# Antibody variants against a PqqD family protein

The target is a PqqD family protein from an unclassified Sphingomonas: MDIAPDAIIVRTSEALATEVDGEVVLIRIEDGVYFGLDQIGTEIWRRLAAPKQVSVLFEELREHFEGDSGRIEQETLAFLAELAENRLVLPA

The starting antibody Fv, numbered sequentially along each chain: VH: EVQLVESGGGLVQPGGSLRLSCAASGFTSRLDVIHWVRQAPGKGLEWVAYIFSALDFSDYADSVKGRFTISADTSKNTAYLQMNSLRAEDTAVYYCARLDLSLRGNDFDYRFYWGQGTLVTVSS VL: DIQMTQSPSSLSASVGDRVTITCRASQDIYNRLAWYQQKPGKAPKLLIYSASSLQSGVPSRFSGSGSGTDFTLTISSLQPEDFATYYCQQSYQLRWTFGQGTKVEIK

The predicted pose of the binder on its target:
Amino acid sequence: MDIAPDAIIVRTSEALATEVDGEVVLIRIEDGVYFGLDQIGTEIWRRLAAPKQVSVLFEELREHFEGDSGRIEQETLAFLAELAENRLVLPA
Amino acid sequence: EVQLVESGGGLVQPGGSLRLSCAASGFTSRLDVIHWVRQAPGKGLEWVAYIFSALDFSDYADSVKGRFTISADTSKNTAYLQMNSLRAEDTAVYYCARLDLSLRGNDFDYRFYWGQGTLVTVSS
Amino acid sequence: DIQMTQSPSSLSASVGDRVTITCRASQDIYNRLAWYQQKPGKAPKLLIYSASSLQSGVPSRFSGSGSGTDFTLTISSLQPEDFATYYCQQSYQLRWTFGQGTKVEIK
């Protein structure tokens, strides 16, 4: 799934989230499938608490994490695509 | 070391009620999911219910929905299964099982802990 | 719910035999499959998690393979203590489901 930089992404209302030891666990309500997010995934999820444009998300993550900005963007897009495939995020 | 001890099983008449307890000792993460799994005499394993207490989220097998209620008291590190309107087909050994989720990306490293089981017999 | 179909329901084998047990899920469960051993009067004992990862303290003659919908438990050289009933379980959902079990008996 290709996600454009100008797309606006929102969290699904059909998942529950909790955070333990700085990492997020999600449960999809419909079937009880669960997901653990690593440090980067957790930060992305936190920043989706309200609708977020993908390009704005990249800027926020570049300021938050040290590293190659191209790699951060690639990993973020891959993660957002995985969330969308699992119906955990939607286009606004 | 994590240990799970079930209690509250016994003999009960059809239509009766029992409350099972699953007491845990040892370290407990807030990301634990507590399950009840039962096994009728000579039969396989059947999942009954789970509770993820950090989210106050639970679910039930269709065979017990409306009759059983799972709950947890995190201050006592104990889960409960309230069983009402018991039927003969509810006769089983009831195990509590705990999934202690290790934090990781999308790859979970299971730590399953099982209690010894407690027998519930529903008979006239 | 995710149906788990285990095969065979029972088998007879001799000490030293290679034993295979299969498990099929009704949908993709990725690698979120566990194998258990159960002896009479005892709780299930975890052998394999994540389809192929050996639980600590389990002998290396046990192995698991597969992903998606088709999974196999293998005992490379059956020992006297391995006569038991074996169950697969999907843990992709918190609504766990189990195979019906495979009883491994001495020939």

All structures and outcomes here are computed predictions, and none comes from an assay.

1. Heavy-chain F52D, in CDR-H2, replaces a ring resting against target T18, V25 and I27. Predicted affinity falls, so the starting design remains the running best. Aspartate hydrogen-bonds to target Y34, while light-chain S91 loses its bond to that tyrosine. A small, charged group probably covers this largely nonpolar patch poorly.

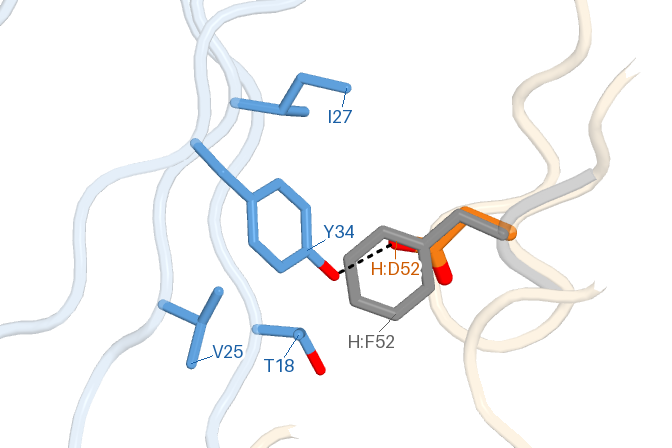
Heavy-chain F52D is shown with target T18, V25, I27 and Y34, with the old side chain gray, the new one orange and the target blue. These views use one predicted model apiece and draw its polar contacts as dashes; some don't hold up in repeat predictions, and the text doesn't count them.

2. Light-chain Y92F removes the hydroxyl from a CDR-L3 tyrosine lying against target V33. The variant comes out behind in the prediction and is dropped. Phenylalanine still touches V33, so the contacts do not explain the loss.

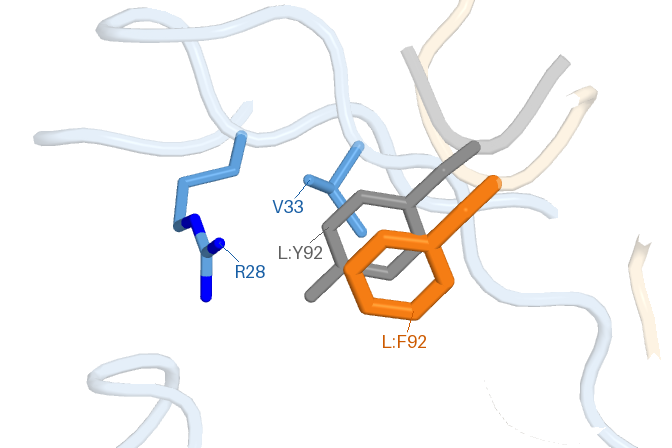
Light-chain Y92F is shown with target R28 and V33.

3. Light-chain Q93S shortens a CDR-L3 residue that leans on target loop residue D31. Predicted affinity increases, and this becomes the running best. Serine hydrogen-bonds to the D31 backbone, and heavy-chain F108 gains contact with target V25. The short side chain likely places its hydroxyl well without crowding the loop.

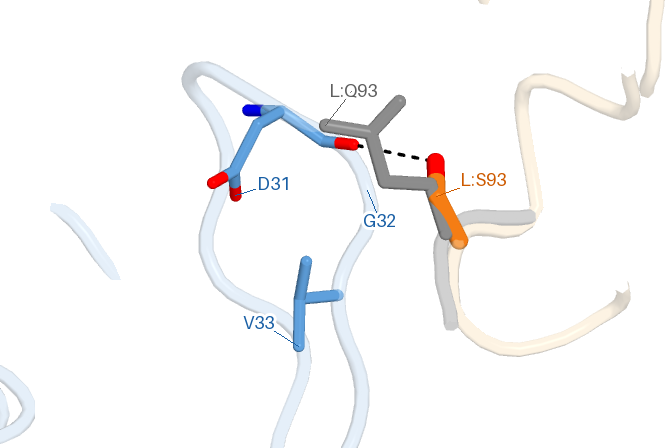
Light-chain Q93S is shown with target D31, G32 and V33.

4. Heavy-chain L101F, in CDR-H3, enlarges a residue touching target Y34. Predicted affinity is essentially unchanged, and leucine stays. The ring also meets Y34. Heavy-chain L31 gains contact with target V25 while heavy-chain Y110 loses a hydrogen bond to Y34, changes that may offset each other.

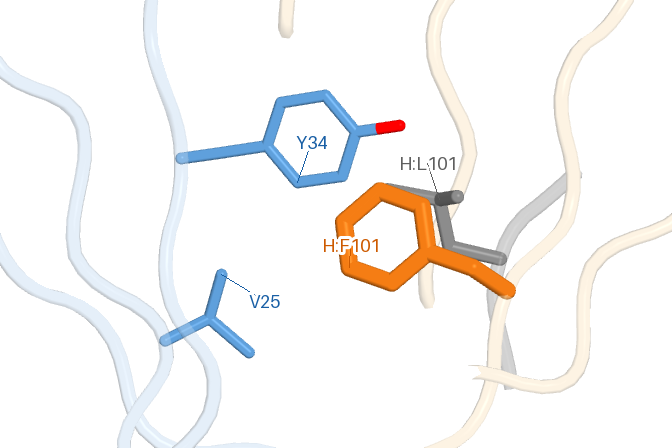
Heavy-chain L101F is shown with target V25 and Y34.

5. Light-chain L94Y replaces a CDR-L3 leucine that contacts target I27 and Y34 and shares a backbone hydrogen bond with G32. Predicted affinity falls sharply, and the variant is discarded. The complex cannot be modelled reliably, so new contacts are unknown. Tyrosine may be too bulky where the backbones meet.

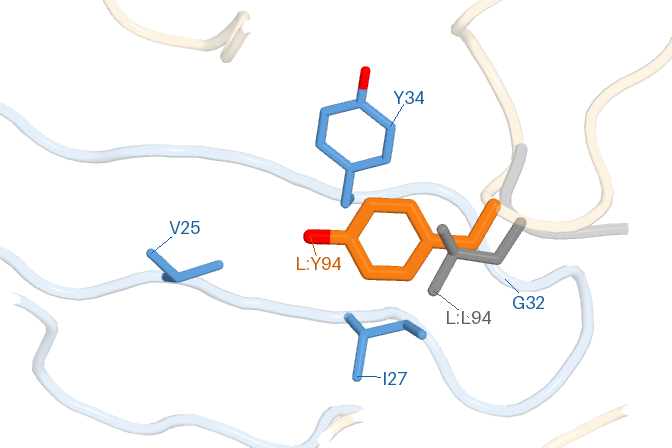
Light-chain L94Y is shown with target V25, I27, G32 and Y34.

6. Heavy-chain I34M alters a CDR-H1 residue with no consistent target contact. The replacement is computed to be favorable and joins the running best. Methionine also stays clear of the target, but heavy-chain L31 and L103 gain contacts with target V25 and G36, respectively, while heavy-chain Y110 loses its bond to Y34. The effect is probably indirect, perhaps through how the loops are supported.

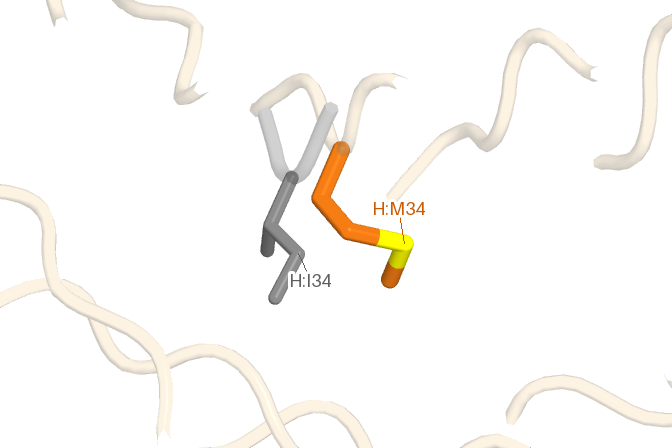
Heavy-chain I34M is shown, with no target residue close enough to draw.

7. Heavy-chain G105Y, N106Y, D107H and Y110W bring larger rings into CDR-H3. Beforehand, N106 contacts target D38 and bonds to its backbone, G105 and D107 skim the surface around target G36, and Y110 touches target Y34. Predicted affinity decreases, and none is kept. Y106 retains the D38 contact without the bond, Y105 and H107 make no lasting contacts, and W110 touches and hydrogen-bonds to Y34. The added bulk seems to buy little, though no single replacement can be blamed.

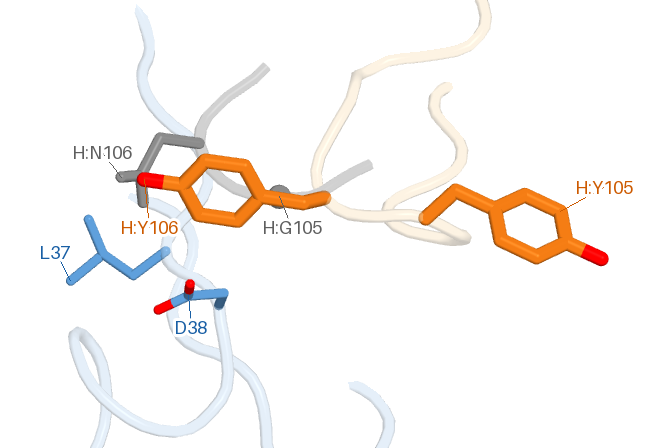
Heavy-chain N106Y and G105Y are shown with target L37 and D38, the old binder overlaid on the new pose.

8. Light-chain S93R replaces the serine bonded to the backbone of target D31. The variant comes out far behind in the prediction, so serine stays. Arginine lies against D31 and forms a salt bridge, but the backbone bond is gone. An exposed charge pair may not repay the cost of fitting a long side chain here.

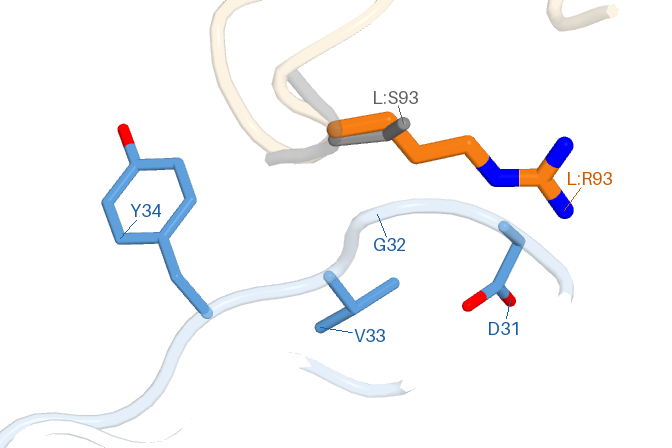
Light-chain S93R is shown with target D31, G32, V33 and Y34.

9. This variant combines heavy-chain L99A, L103Q and N106L with light-chain L94T. Originally, L99 grazes target Y34, L103 touches E23, V25 and G36, N106 binds D38, and L94 meets G32 and Y34. Predicted affinity drops steeply, and the set is rejected. L106 reaches target F35, L37, F79, E82 and L83 and bonds to the G36 backbone, while T94 adds a bond to G32. However, A99 and Q103 make little or no contact, and light-chain R32 and S91 lose their bonds to Y34. Those losses may outweigh the new contacts.

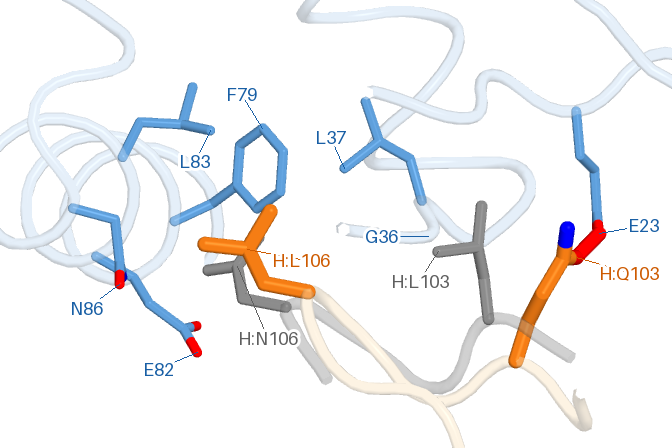
Heavy-chain N106L and L103Q are shown with target E23, G36, L37, F79, E82, L83 and N86, the old binder overlaid on the new pose.

10. Light-chain S93Y puts a ring in place of the serine that bonds to target D31. This is computed to be strongly unfavorable and is not retained. No trustworthy binding arrangement emerges, plausibly because the ring crowds the target loop.

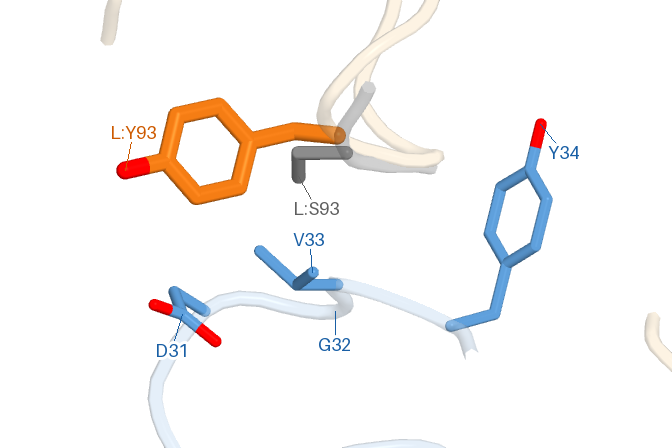
Light-chain S93Y is shown with target D31, G32, V33 and Y34.

11. Heavy-chain R30K changes a CDR-H1 arginine that touches target V20 and forms a salt bridge with D21. The variant comes out about level in the prediction, leaving the running best unchanged. Lysine preserves both interactions, suggesting that either long, positive side chain serves.

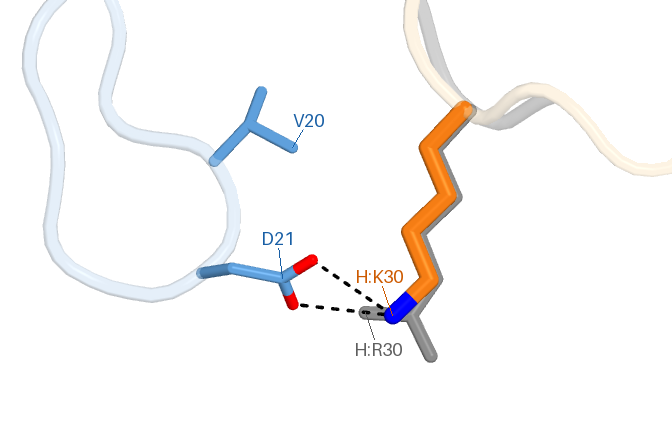
Heavy-chain R30K is shown with target V20 and D21.

12. Heavy-chain L31S and L103E accompany light-chain S91N and L94I. L31 starts against target V20 and V25, L103 against E23, V25 and G36, and the light-chain pair at G32 and Y34. Predicted affinity decreases, and the variant is set aside. N91 adds a bond to Y34 and I94 reaches target I27, but S31 loses V25, E103 disengages, and the heavy-chain R30 salt bridge disappears. Reduced nonpolar cover and repulsion between E103 and target E23 are possible causes, neither tested alone.

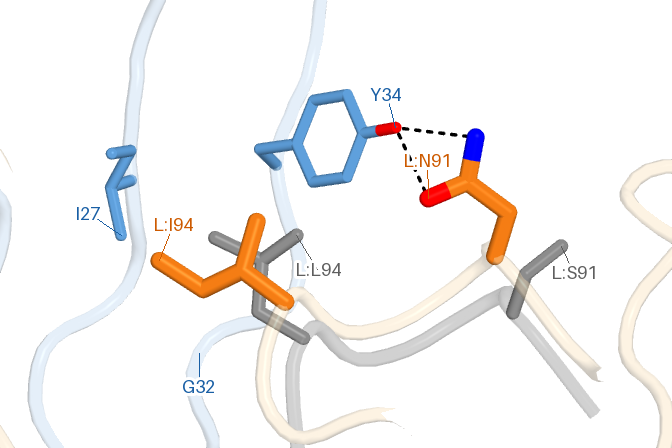
Light-chain L94I and S91N are shown with target I27, G32 and Y34.

13. Light-chain S93T adds a methyl group to the serine bonded to target D31. Predicted affinity falls, and serine is retained. Threonine only brushes target D31 through Y34, without that bond, and light-chain R32 loses its bond to the Y34 backbone. Even a small branch seems to disturb the fit.

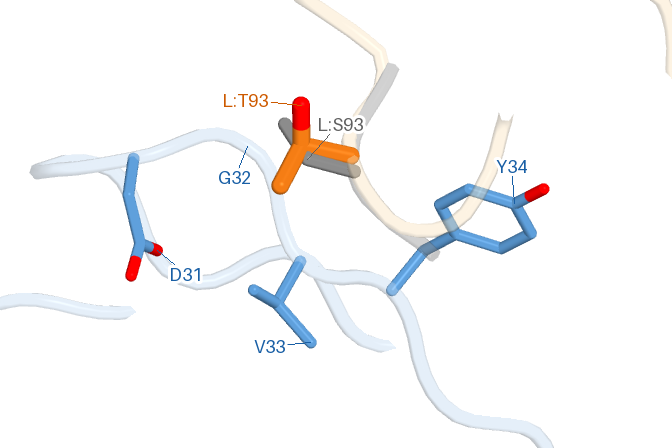
Light-chain S93T is shown with target D31, G32, V33 and Y34.

14. Heavy-chain D32Y, S102T, N106G and Y110E arrive together. D32 and S102 have no regular target contact, N106 binds target D38, and Y110 rests against target Y34. Predicted affinity rises, making this the running best. Y32 and T102 remain off the target, and G106 makes only glancing contacts. E110 and light-chain R32 hydrogen-bond to Y34, and heavy-chain F52 gains contact with target I27, although some other nonpolar contacts lapse. Better bonding around Y34 may help, but no one replacement can be credited.

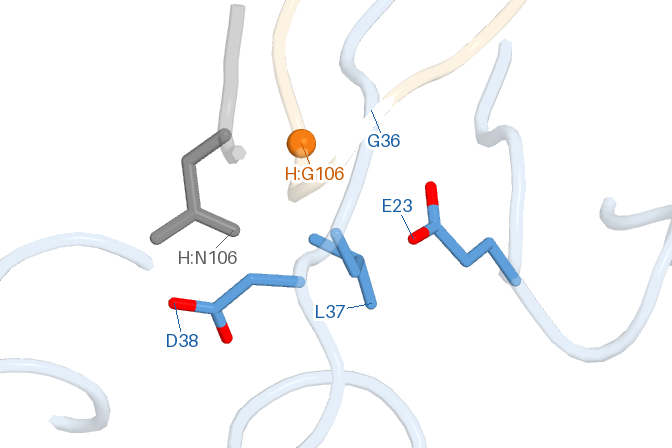
Heavy-chain N106G is shown with target E23, G36, L37 and D38.

15. Light-chain L94E introduces a charge at the leucine that touches target Y34 and pairs with the G32 backbone. The variant comes out behind in the prediction and is dropped. Glutamate keeps both interactions, but light-chain S91 loses its bond to Y34 and heavy-chain L103 leaves target G36, despite new CDR-H2 contacts. A carboxylate probably suits this partly nonpolar site less well than leucine.

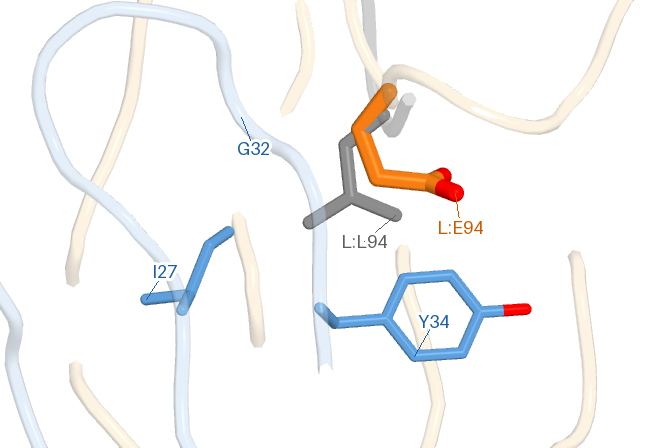
Light-chain L94E is shown with target I27, G32 and Y34.

16. This variant makes heavy-chain L31Y, L55F, L101R and F108L. Beforehand, L31 grazes target T18, V20 and V25, L55 touches L16, T18 and I27, L101 touches Y34, and F108 spans V25 and Y34 through G36. Predicted affinity decreases greatly, and the set is discarded. The antibody shifts on the target. F55 broadens its contacts and R101 bonds to the target backbone, but Y31 disengages, L108 keeps only target F35, and heavy-chain L103 loses E23 and G36. Weakened CDR-H3 packing may contribute, though the replacements cannot be separated.

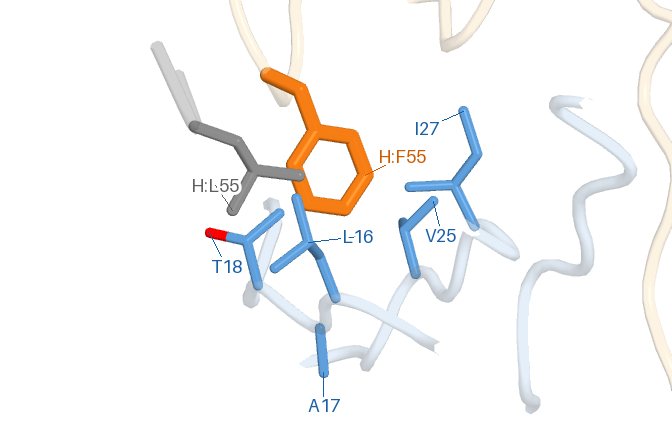
Heavy-chain L55F is shown with target L16, A17, T18, V25 and I27.

The overall best is variant 14, carrying light-chain Q93S and heavy-chain D32Y, I34M, S102T, N106G and Y110E. Its interface is confidently modelled, and its predicted affinity is far above the starting design's.

Its sequence is: VH: EVQLVESGGGLVQPGGSLRLSCAASGFTSRLYVMHWVRQAPGKGLEWVAYIFSALDFSDYADSVKGRFTISADTSKNTAYLQMNSLRAEDTAVYYCARLDLTLRGGDFDERFYWGQGTLVTVSS VL: DIQMTQSPSSLSASVGDRVTITCRASQDIYNRLAWYQQKPGKAPKLLIYSASSLQSGVPSRFSGSGSGTDFTLTISSLQPEDFATYYCQQSYSLRWTFGQGTKVEIK

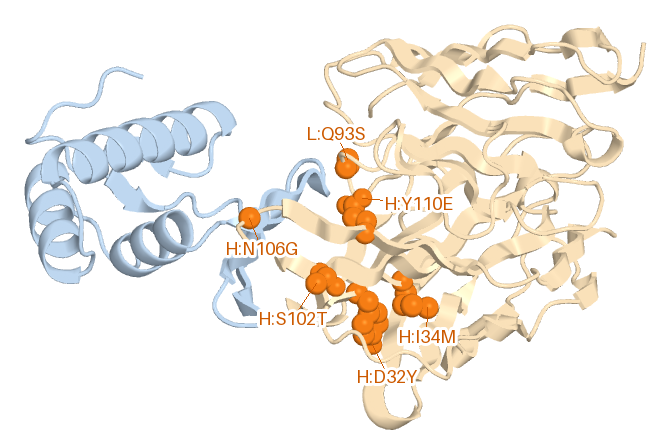
The final complex is shown with the target pale blue, the binder pale orange and side chains that differ from the start as orange spheres.

The predictions favor a binder that surrounds target Y34, with nonpolar contact from heavy-chain L101 and F108 and light-chain L94, and hydrogen bonds from heavy-chain E110 and light-chain R32 and S91. Hydrophobic heavy-chain F52, L55 and F57 cover the strand surface around target L16 and I27, while heavy-chain L103 and F108 meet target G36. Along target D31 to V33, the preferred light-chain residues are tyrosine at 92, a small, unbranched serine at 93 and leucine at 94. Heavy-chain 30 tolerates arginine or lysine, and heavy-chain 101 leucine or phenylalanine.

The predictions disfavor bulk at light-chain 93 or 94 and negative charge at heavy-chain 52 or light-chain 94. They also caution against gaining contacts elsewhere at the expense of those around target Y34.